A Helical Minibinder on the Serine Face of a Carrier Domain

The most distinctive residue of this site is a serine in an Asp-Ser-Leu motif, where carrier domains typically receive their phosphopantetheine arm. The target is a carrier domain-containing protein from Pseudomonas, and the binder is a 94-residue minibinder.

Target sequence: MGGAVCDVERQIIEVLSVFFSGHYKIELDYRLVEDLHVDSLEVVEIVMVLNERLCIELTGEMVAKWETVRDICYWVVFCKEEG

Starting binder sequence: SPGLERFVVVAINAFALAVGVRVRLAAGELSREEMEEYVEAVQESIEEFREAVEEALADPGVSPRQKRRVIYLYERILELQERALRELREGLAQ

Backbone model:
């Protein structure tokens, strides 16, 4: 139960690390644009990786609500529990 | 970039639909009626995505490097959409 949430967080951080130098300490409260400098096209790429790797269906409407890494975790968990 | 806002939403939804259809087909979860509905949905998604791509490529606020990335994503997602459509039609033909 707690391990499942931590595993999701670990997997999300691994995916995000593909898009950075690998020197970042990525924290859940980091903002995608302001802190991680994620651009619009990287968002699409991140979502494609997450949907395939985790077998989930993140949608554009869900993604539009993302501001922080924690928001990504929330919506991934949401998709896993609803599916 | 404002010039990519529609592209991002439409691309994500196009990808989610294409992958979702293929997963449900592989699991044997779709009735013939559902397969027919998905054919229409994927066709609409292909058209909507093409339009979003054309808008992004025509936008002077989208840089040449961004346009190359848009084309790459379009080609990857379109391949999945067309695959989903072929698999649906094969299922309906049986």
């Amino acid at each position: 139960m707690g391990g499942a949430v931590c595993d999701v967080e670990r997997q999300i951080i691994e995916v995000l690390s593909v898009f950075f130098s690998g020197h970042y300490k990525i924290e859940l409260d980091y903002r995608l644009v302001e802190d991680l400098h994620v651009d619009s096209l990287e968002v699409v790429e991140i979502v494609m990786v997450l949907n395939e790797r985790l077998c989930i269906e993140l949608t554009g409407e869900m993604v539009a609500k993302w501001e922080t890494v924690r928001d990504i975790c929330y919506w991934v968990v949401f998709c896993k529990e609803e599916g | 970039s404002p010039g990519l806002e529609r592209f991002v939403v439409v691309a994500i939804n196009a990808f989610a639909l294409a992958v979702g259809v293929r997963v449900r087909l592989a699991a044997g979860e779709l009735s013939r009626e559902e397969m027919e509905e998905y054919v229409e949905a994927v066709q609409e998604s292909i058209e909507e995505f093409r339009e979003a791509v054309e808008e992004a490529l025509a936008d002077p606020g989208v840089s040449p490097r961004q346009k190359r990335r848009v084309i790459y994503l379009y080609e990857r997602i379109l391949e999945l959409q067309e695959r989903a459509l072929r698999e649906l039609r094969e299922g309906l033909a049986q």

That serine is the target's Ser40. Beside it lie Leu41, a run of helix through Val44, Val47 and Met48 to Glu52, and a loop from Cys55 to Thr59 leading to Gly60 and Val63. The site is thus greasy in the middle and has acids around it: Asp39, Glu45, Glu52 and Glu57. The starting binder meets it with helices 1 and 3. All structures and binding outcomes here are computed predictions, and only experiments could confirm them. Each mutant is compared with the best design so far, which at first is the starting binder.

1. Problem: Would you expect Asn13 to Ser, on binder helix 1, together with Arg69 to Lys, on helix 3, to loosen this binder's hold on the target?
Solution: Yes, the hold is predicted to loosen greatly, so the best design so far stays as it was. Asn13 hydrogen-bonds to the backbone of the target's Gly60, and Ser13 hardly reaches it. Arg69 bridges both Asp39 and Glu45, while Lys69 keeps only Glu45. A likely reason is the loss of polar partners, though the pair cannot be split.

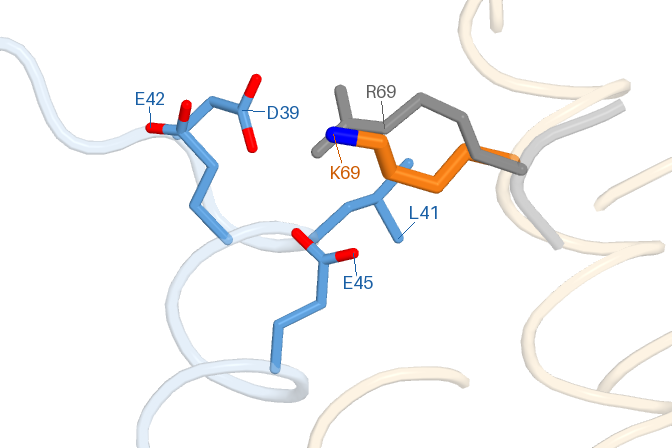
Close-up of Arg69 to Lys with the target's Asp39, Leu41, Glu42 and Glu45; the old side chain is gray, the new one orange and the target's residues blue. Here and below, any dashes link polar atoms that lie close in one sampled model; the text follows the consensus of the predictions, so the two can differ.

2. Problem: Is the pair Ile12 to Phe, on helix 1, and Val70 to Pro, on helix 3, expected to be affinity-enhancing or affinity-reducing?
Solution: Expected to be strongly reducing, and the pair is dropped. Ile12 normally sits among the target's Val44, Val47, Thr59, Gly60 and Val63, and Val70 rests on Leu41. The mutant yields no pose that can be trusted, so its new contacts cannot be read. Proline generally disrupts a helix, which may contribute, but the larger Phe12 could matter too.

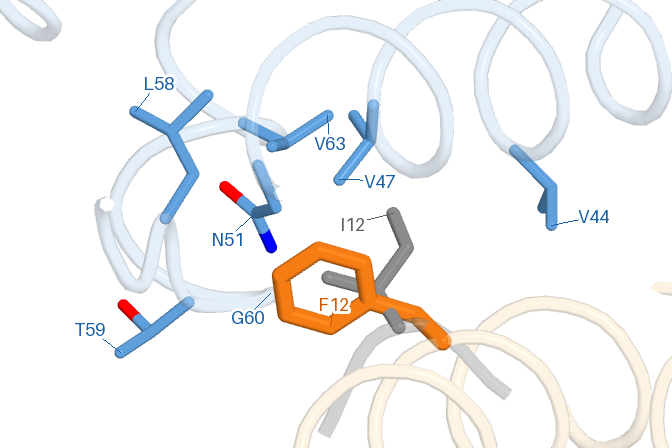
Close-up of Ile12 to Phe with the target's Val44, Val47, Asn51, Leu58, Thr59, Gly60 and Val63.

3. Problem: If Ile12 to Val and Arg76 to His, on helix 3, were made, would binding to the target suffer?
Solution: No, it is predicted to hold about steady, and the best design so far is kept. Val12 still touches Val44, Val47, Thr59 and Gly60, giving up only Val63. His76 rests on Met48, where Arg76 made only slight contact, and the binder's Val9 gains Gly60. Valine is slightly smaller but just as greasy, which probably explains why so much of the packing survives.

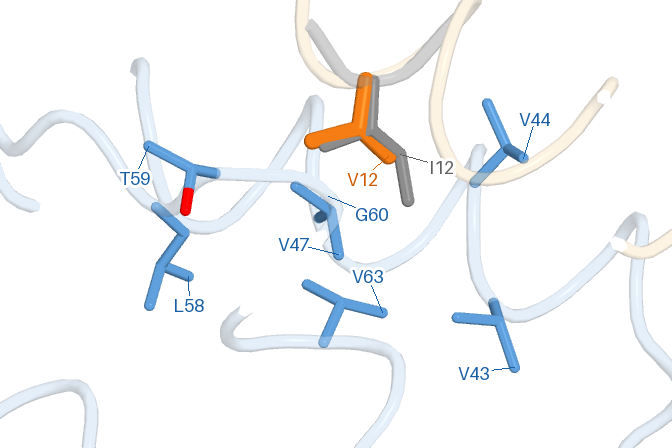
Close-up of Ile12 to Val with the target's Val43, Val44, Val47, Leu58, Thr59, Gly60 and Val63.

4. Problem: Could you give me your best estimate of whether Leu4 to Met, near the start of helix 1, and Ile12 to Thr strengthen, weaken or preserve binding to the target?
Solution: They weaken it greatly, by this computed estimate, and neither is carried forward. Met4 keeps the contacts of Leu4 with Ser40 and Leu41. Thr12 holds Val47, Thr59 and Gly60 but loses Val44 and Val63, and the binder's Phe15 lets go of Asn51. Threonine is close to valine in size but carries a polar hydroxyl, which plausibly suits this greasy pocket less well.

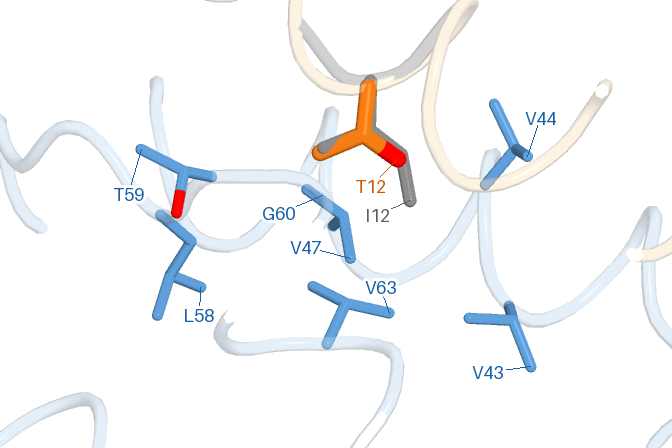
Close-up of Ile12 to Thr with the target's Val43, Val44, Val47, Leu58, Thr59, Gly60 and Val63.

5. Problem: Would you expect Leu4 to Phe and Leu73 to Ala, the latter on helix 3, to loosen this binder's hold on the target?
Solution: Yes, the model predicts a much looser hold, and the best design so far is unchanged. Leu4 covers the target's Ser40 and Leu41, while Leu73 fills the space by Val44 and Met48. No reliable pose emerges for the mutant, so there are no new contacts to interpret. Alanine's small side chain may leave a gap, but this pair cannot show which replacement does the harm.

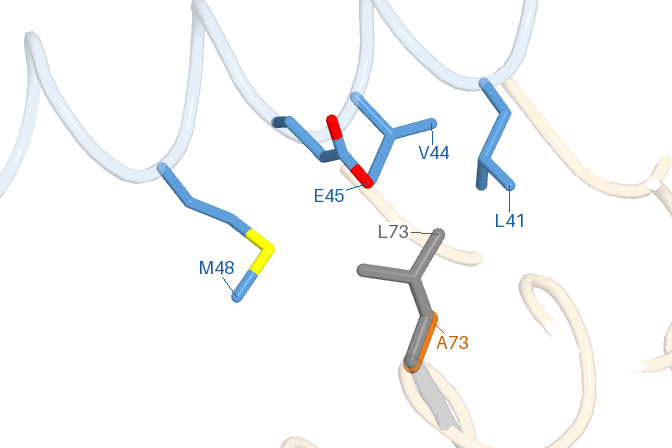
Close-up of Leu73 to Ala with the target's Leu41, Val44, Glu45 and Met48.

6. Problem: Is Leu73 to Ala with Ile77 to Met, one turn further along helix 3, expected to be affinity-enhancing or affinity-reducing?
Solution: Expected to be strongly reducing, so both are discarded. This time the pose is readable. Ala73 and Met77 each make only faint contact with the target's Met48, where Leu73 and Ile77 both packed. Elsewhere, Ile12 loses Val44 and Val70 loses Leu41. The shortened side chain at 73 probably leaves greasy surface uncovered, although Met77 shares the blame.

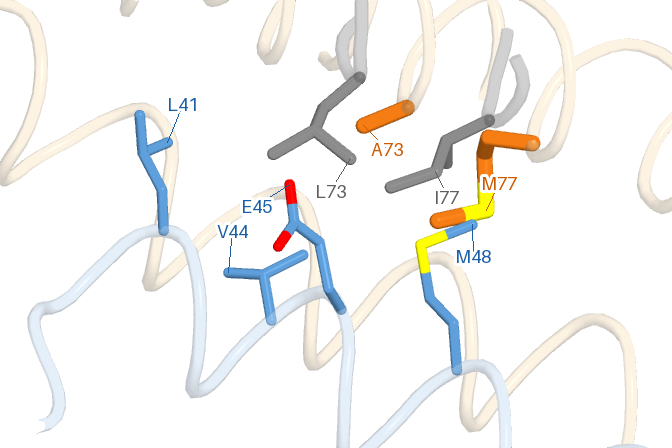
Close-up of Leu73 to Ala and Ile77 to Met with the target's Leu41, Val44, Glu45 and Met48.

7. Problem: If Ala16 to Ser, on helix 1, and Leu73 to Met were made, would binding to the target suffer?
Solution: Yes, binding is predicted to suffer plainly, and the best design so far stands. Yet the contacts look richer. Ser16 hydrogen-bonds to Asn51 and to the backbone of Leu58, where Ala16 only grazed the target. Met73 touches Leu41, Val44 and Glu45, though it gives up Met48. These contacts do not explain the decline.

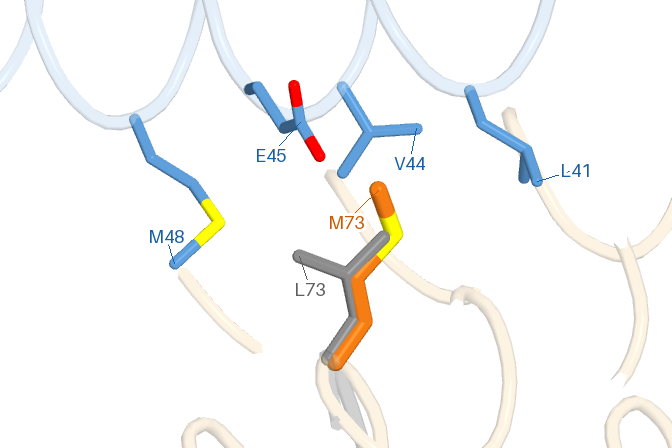
Close-up of Leu73 to Met with the target's Leu41, Val44, Glu45 and Met48.

8. Problem: Could you give me your best estimate of whether Val9 to Gln, on helix 1, and Arg69 to Met strengthen, weaken or preserve binding to the target?
Solution: They weaken it greatly, by this modelled estimate, and are not kept. Gln9 packs against Gly60, which Val9 only brushed. Met69 still lies over Leu41 and Glu45, but both salt bridges of Arg69, to Asp39 and Glu45, are gone. Methionine has no charge to offer those acids, a plausible cause, though Gln9 is not cleared.

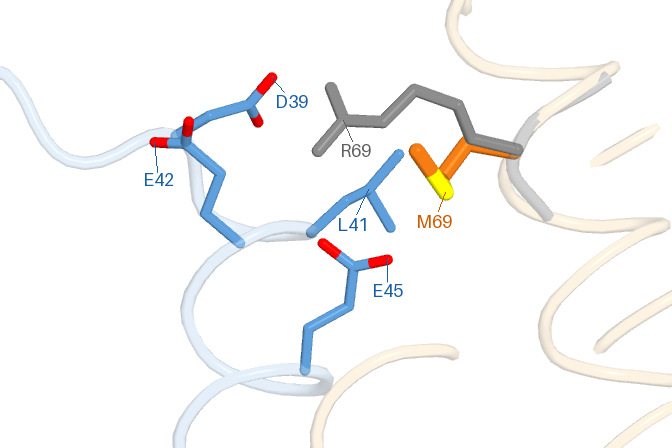
Close-up of Arg69 to Met with the target's Asp39, Leu41, Glu42 and Glu45.

9. Problem: Would you expect Val8 to Ser, on helix 1, and Leu73 to Val to loosen this binder's hold on the target?
Solution: Yes, a large loosening is predicted, and the best design so far remains in place. Ser8 keeps Ser40 but drops Val44. Val73 makes only weak contact with Val44, Glu45 and Met48. In addition, Phe15 loses Glu52 and Gln66 loses Leu41. Both replacements are smaller, and one is also more polar, so reduced greasy packing is a reasonable inference.

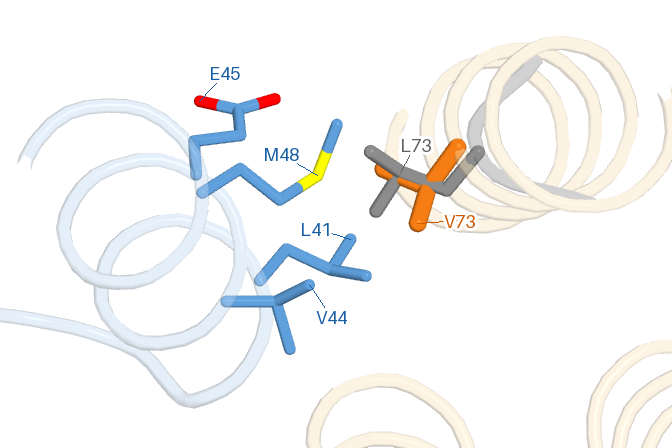
Close-up of Leu73 to Val with the target's Leu41, Val44, Glu45 and Met48.

10. Problem: Is Phe15 to Tyr with Arg24 to Glu, both on helix 1, expected to be affinity-enhancing or affinity-reducing?
Solution: Expected to be reducing, by a plain margin, so the pair is set aside. Tyr15 keeps Met48 and Asn51 and adds a hydrogen bond to the backbone of Met48, but loses Glu52. Arg24 has a salt bridge with Glu57; Glu24 has no steady contact at all. The reversed charge is the likelier culprit, since it faces an acid, but the pair leaves this open.

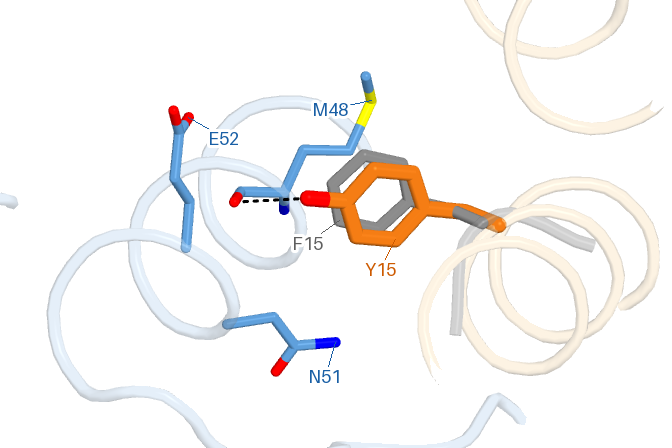
Close-up of Phe15 to Tyr with the target's Met48, Asn51 and Glu52.

11. Problem: If Phe7 to Val and Ile12 to Val, both on helix 1, were made, would binding to the target suffer?
Solution: Yes, it is predicted to suffer badly, and the mutant is rejected. Phe7 lies on Leu41, while Val7 reaches nothing steadily. Val12 again loses only Val63. Leu73 gains Leu41 as Gln66 leaves it. Since Ile12 to Val was roughly neutral alongside Arg76 to His, suspicion falls on the loss of the large aromatic at 7, without proving it.

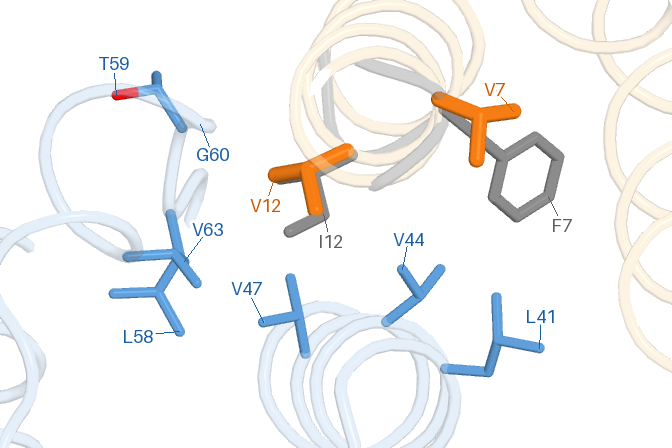
Close-up of Ile12 to Val and Phe7 to Val with the target's Leu41, Val44, Val47, Leu58, Thr59, Gly60 and Val63.

12. Problem: Could you give me your best estimate of whether Val23 to Thr, on helix 1, and Gln66 to Glu, on helix 3, strengthen, weaken or preserve binding to the target?
Solution: They strengthen it plainly, by this predicted estimate, and the mutant becomes the best design so far. Position 23 has no steady target contact before or after. Glu66 lies on Leu41 just as Gln66 did, and Leu73 now touches Leu41 as well. So small a change in contacts does not really account for the gain, and neither replacement can claim it.

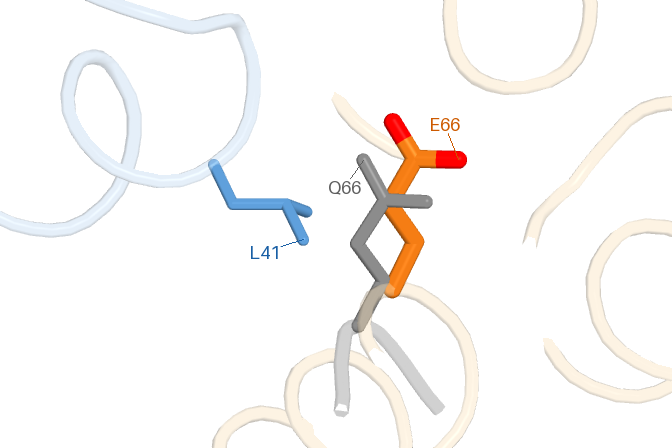
Close-up of Gln66 to Glu with the target's Leu41.

13. Problem: Starting now from the mutant with Thr23 and Glu66, would you expect Ile12 to Tyr and Arg24 to Lys to loosen this binder's hold on the target?
Solution: Yes, the hold is predicted to loosen greatly, and the Thr23 and Glu66 mutant stays the best. Tyr12 bonds to the backbone of Gly60 and keeps Val63, but abandons Val44, Val47 and Thr59. Lys24 loses the bridge to Glu57, and Asn13 its bond to Gly60. New contacts, including a bridge from Arg76 to Glu52, do not compensate. Tyrosine is probably too bulky and polar for this pocket.

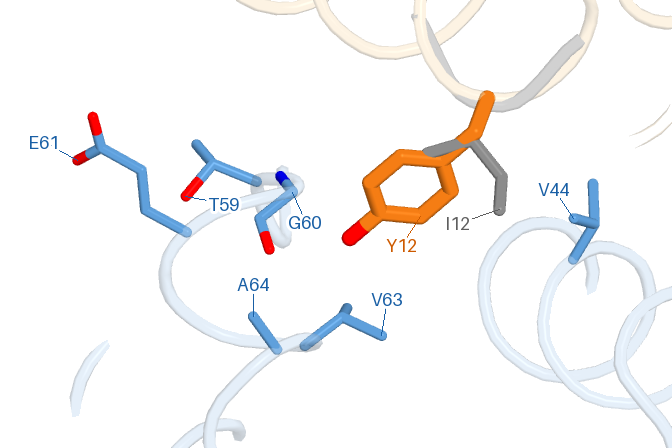
Close-up of Ile12 to Tyr, with the old binder laid onto the new pose, and the target's Val44, Thr59, Gly60, Glu61, Val63 and Ala64.

14. Problem: Is Leu4 to Phe with Gly20 to Asp, both on helix 1, expected to be affinity-enhancing or affinity-reducing?
Solution: Expected to be strongly reducing, so the best design so far does not change. Phe4 still packs on Leu41, as Leu4 does. Asp20, however, places a negative charge near the target's Glu57, and Arg24 loses its salt bridge to that same acid. Repulsion between like charges is a plausible reason, though Phe4 may contribute.

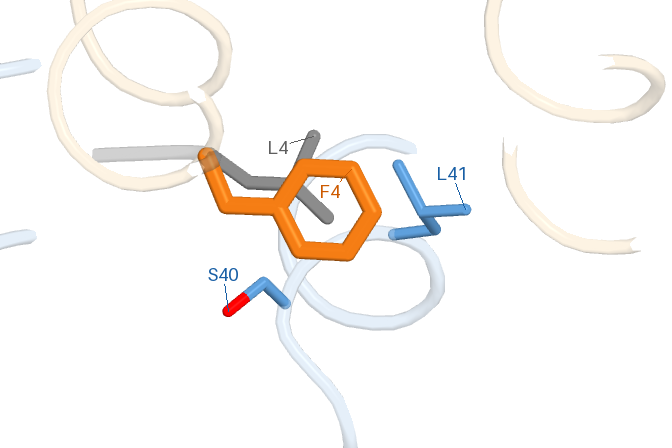
Close-up of Leu4 to Phe with the target's Ser40 and Leu41.

15. Problem: If Ala11 to Met, on helix 1, and Leu73 to Val were made, would binding to the target suffer?
Solution: Yes, it is predicted to suffer severely, and both are left behind. In the best design so far, Ala11 lies lightly against Val44, and Leu73 packs on Leu41 and Val44. The mutant gives no dependable pose, so its contacts explain nothing directly. A long methionine where a small alanine sits may crowd the interface, but that is only an inference.

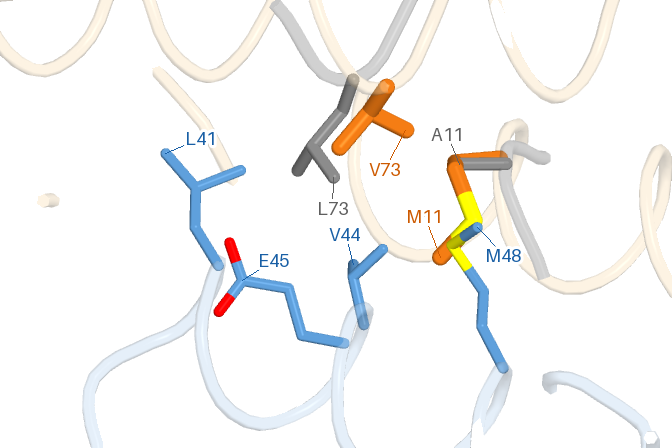
Close-up of Leu73 to Val and Ala11 to Met with the target's Leu41, Val44, Glu45 and Met48.

16. Problem: Could you give me your best estimate of whether Phe15 to Asn, on helix 1, and Val53 to Ala, on helix 2, strengthen, weaken or preserve binding to the target?
Solution: They strengthen it greatly, by this computed estimate, and the mutant is the new best design so far. Asn15 stays on Met48 and trades packing for hydrogen bonds to Asn51 and Glu52. Val19 gains those same two residues, and Ala16 gains Glu57. Position 53 has no steady target contact either way. A small polar side chain plausibly suits these polar neighbors, but Ala53 came along too.

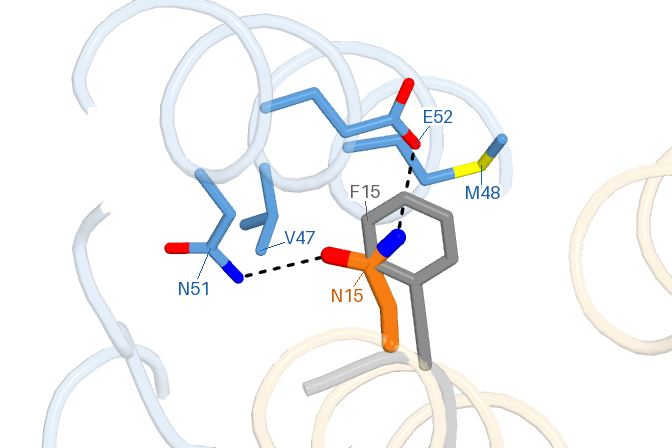
Close-up of Phe15 to Asn with the target's Val47, Met48, Asn51 and Glu52.

17. Problem: Would you expect Val8 to Trp, on helix 1, and Ile77 to Leu, on helix 3, to loosen this binder's hold on the target?
Solution: No, the hold is predicted to be about the same, and the best design so far is retained. Trp8 keeps Ser40 and Val44 and spreads onto Val43, Gly60, Val63 and Ala64. Leu77, by contrast, makes only slight contact with Met48, where Ile77 packs. The wider aromatic surface may be offset by that loss, but the pair cannot settle it.

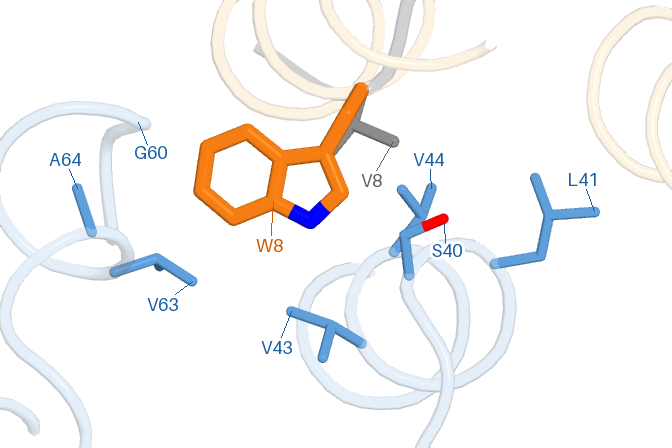
Close-up of Val8 to Trp with the target's Ser40, Leu41, Val43, Val44, Gly60, Val63 and Ala64.

The overall best is the mutant carrying Asn15, Thr23, Ala53 and Glu66. It is predicted to bind far better than the starting binder, and its modelled interface is confident.

Final binder sequence: SPGLERFVVVAINANALAVGVRTRLAAGELSREEMEEYVEAVQESIEEFREAAEEALADPGVSPREKRRVIYLYERILELQERALRELREGLAQ

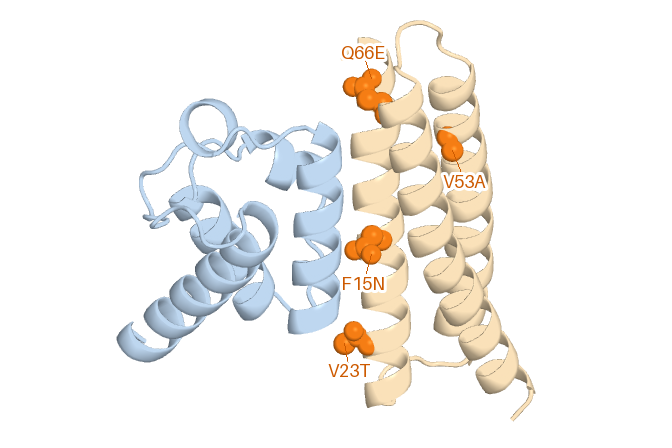
The whole final complex, with the target pale blue, the binder pale orange and the side chains that differ from the start shown as orange spheres.

What does this target want from a binder? The predictions favor a greasy core along helices 1 and 3. Position 12 wants a compact, branched, nonpolar side chain: Ile serves, Val is nearly equal in one pair, and the mutants with Phe, Thr or Tyr all fare far worse. Position 73 favors Leu, since every mutant with Ala, Val or Met there loses ground, always alongside a second replacement. Leu4 and Phe7 cover the target's Leu41, and no trial improves on either. Position 8 may accept Trp as well as Val, while Ser appears only in a much weaker pair.

Around that core, the predictions favor matching the target's polar groups. Arg69 answers Asp39, and neither Lys nor Met replaces it successfully in the pairs tried. Arg24 answers Glu57, Asn13 reaches the backbone of Gly60, and Asn15 suits Asn51 and Glu52. What seems best avoided is negative charge near Glu57, polar or bulky side chains at 12, and shortened ones at 73. Negative charge is not ruled out everywhere, since Glu66 sits on Leu41 in the best design. Because every mutant combined two replacements, these remain leanings rather than rules.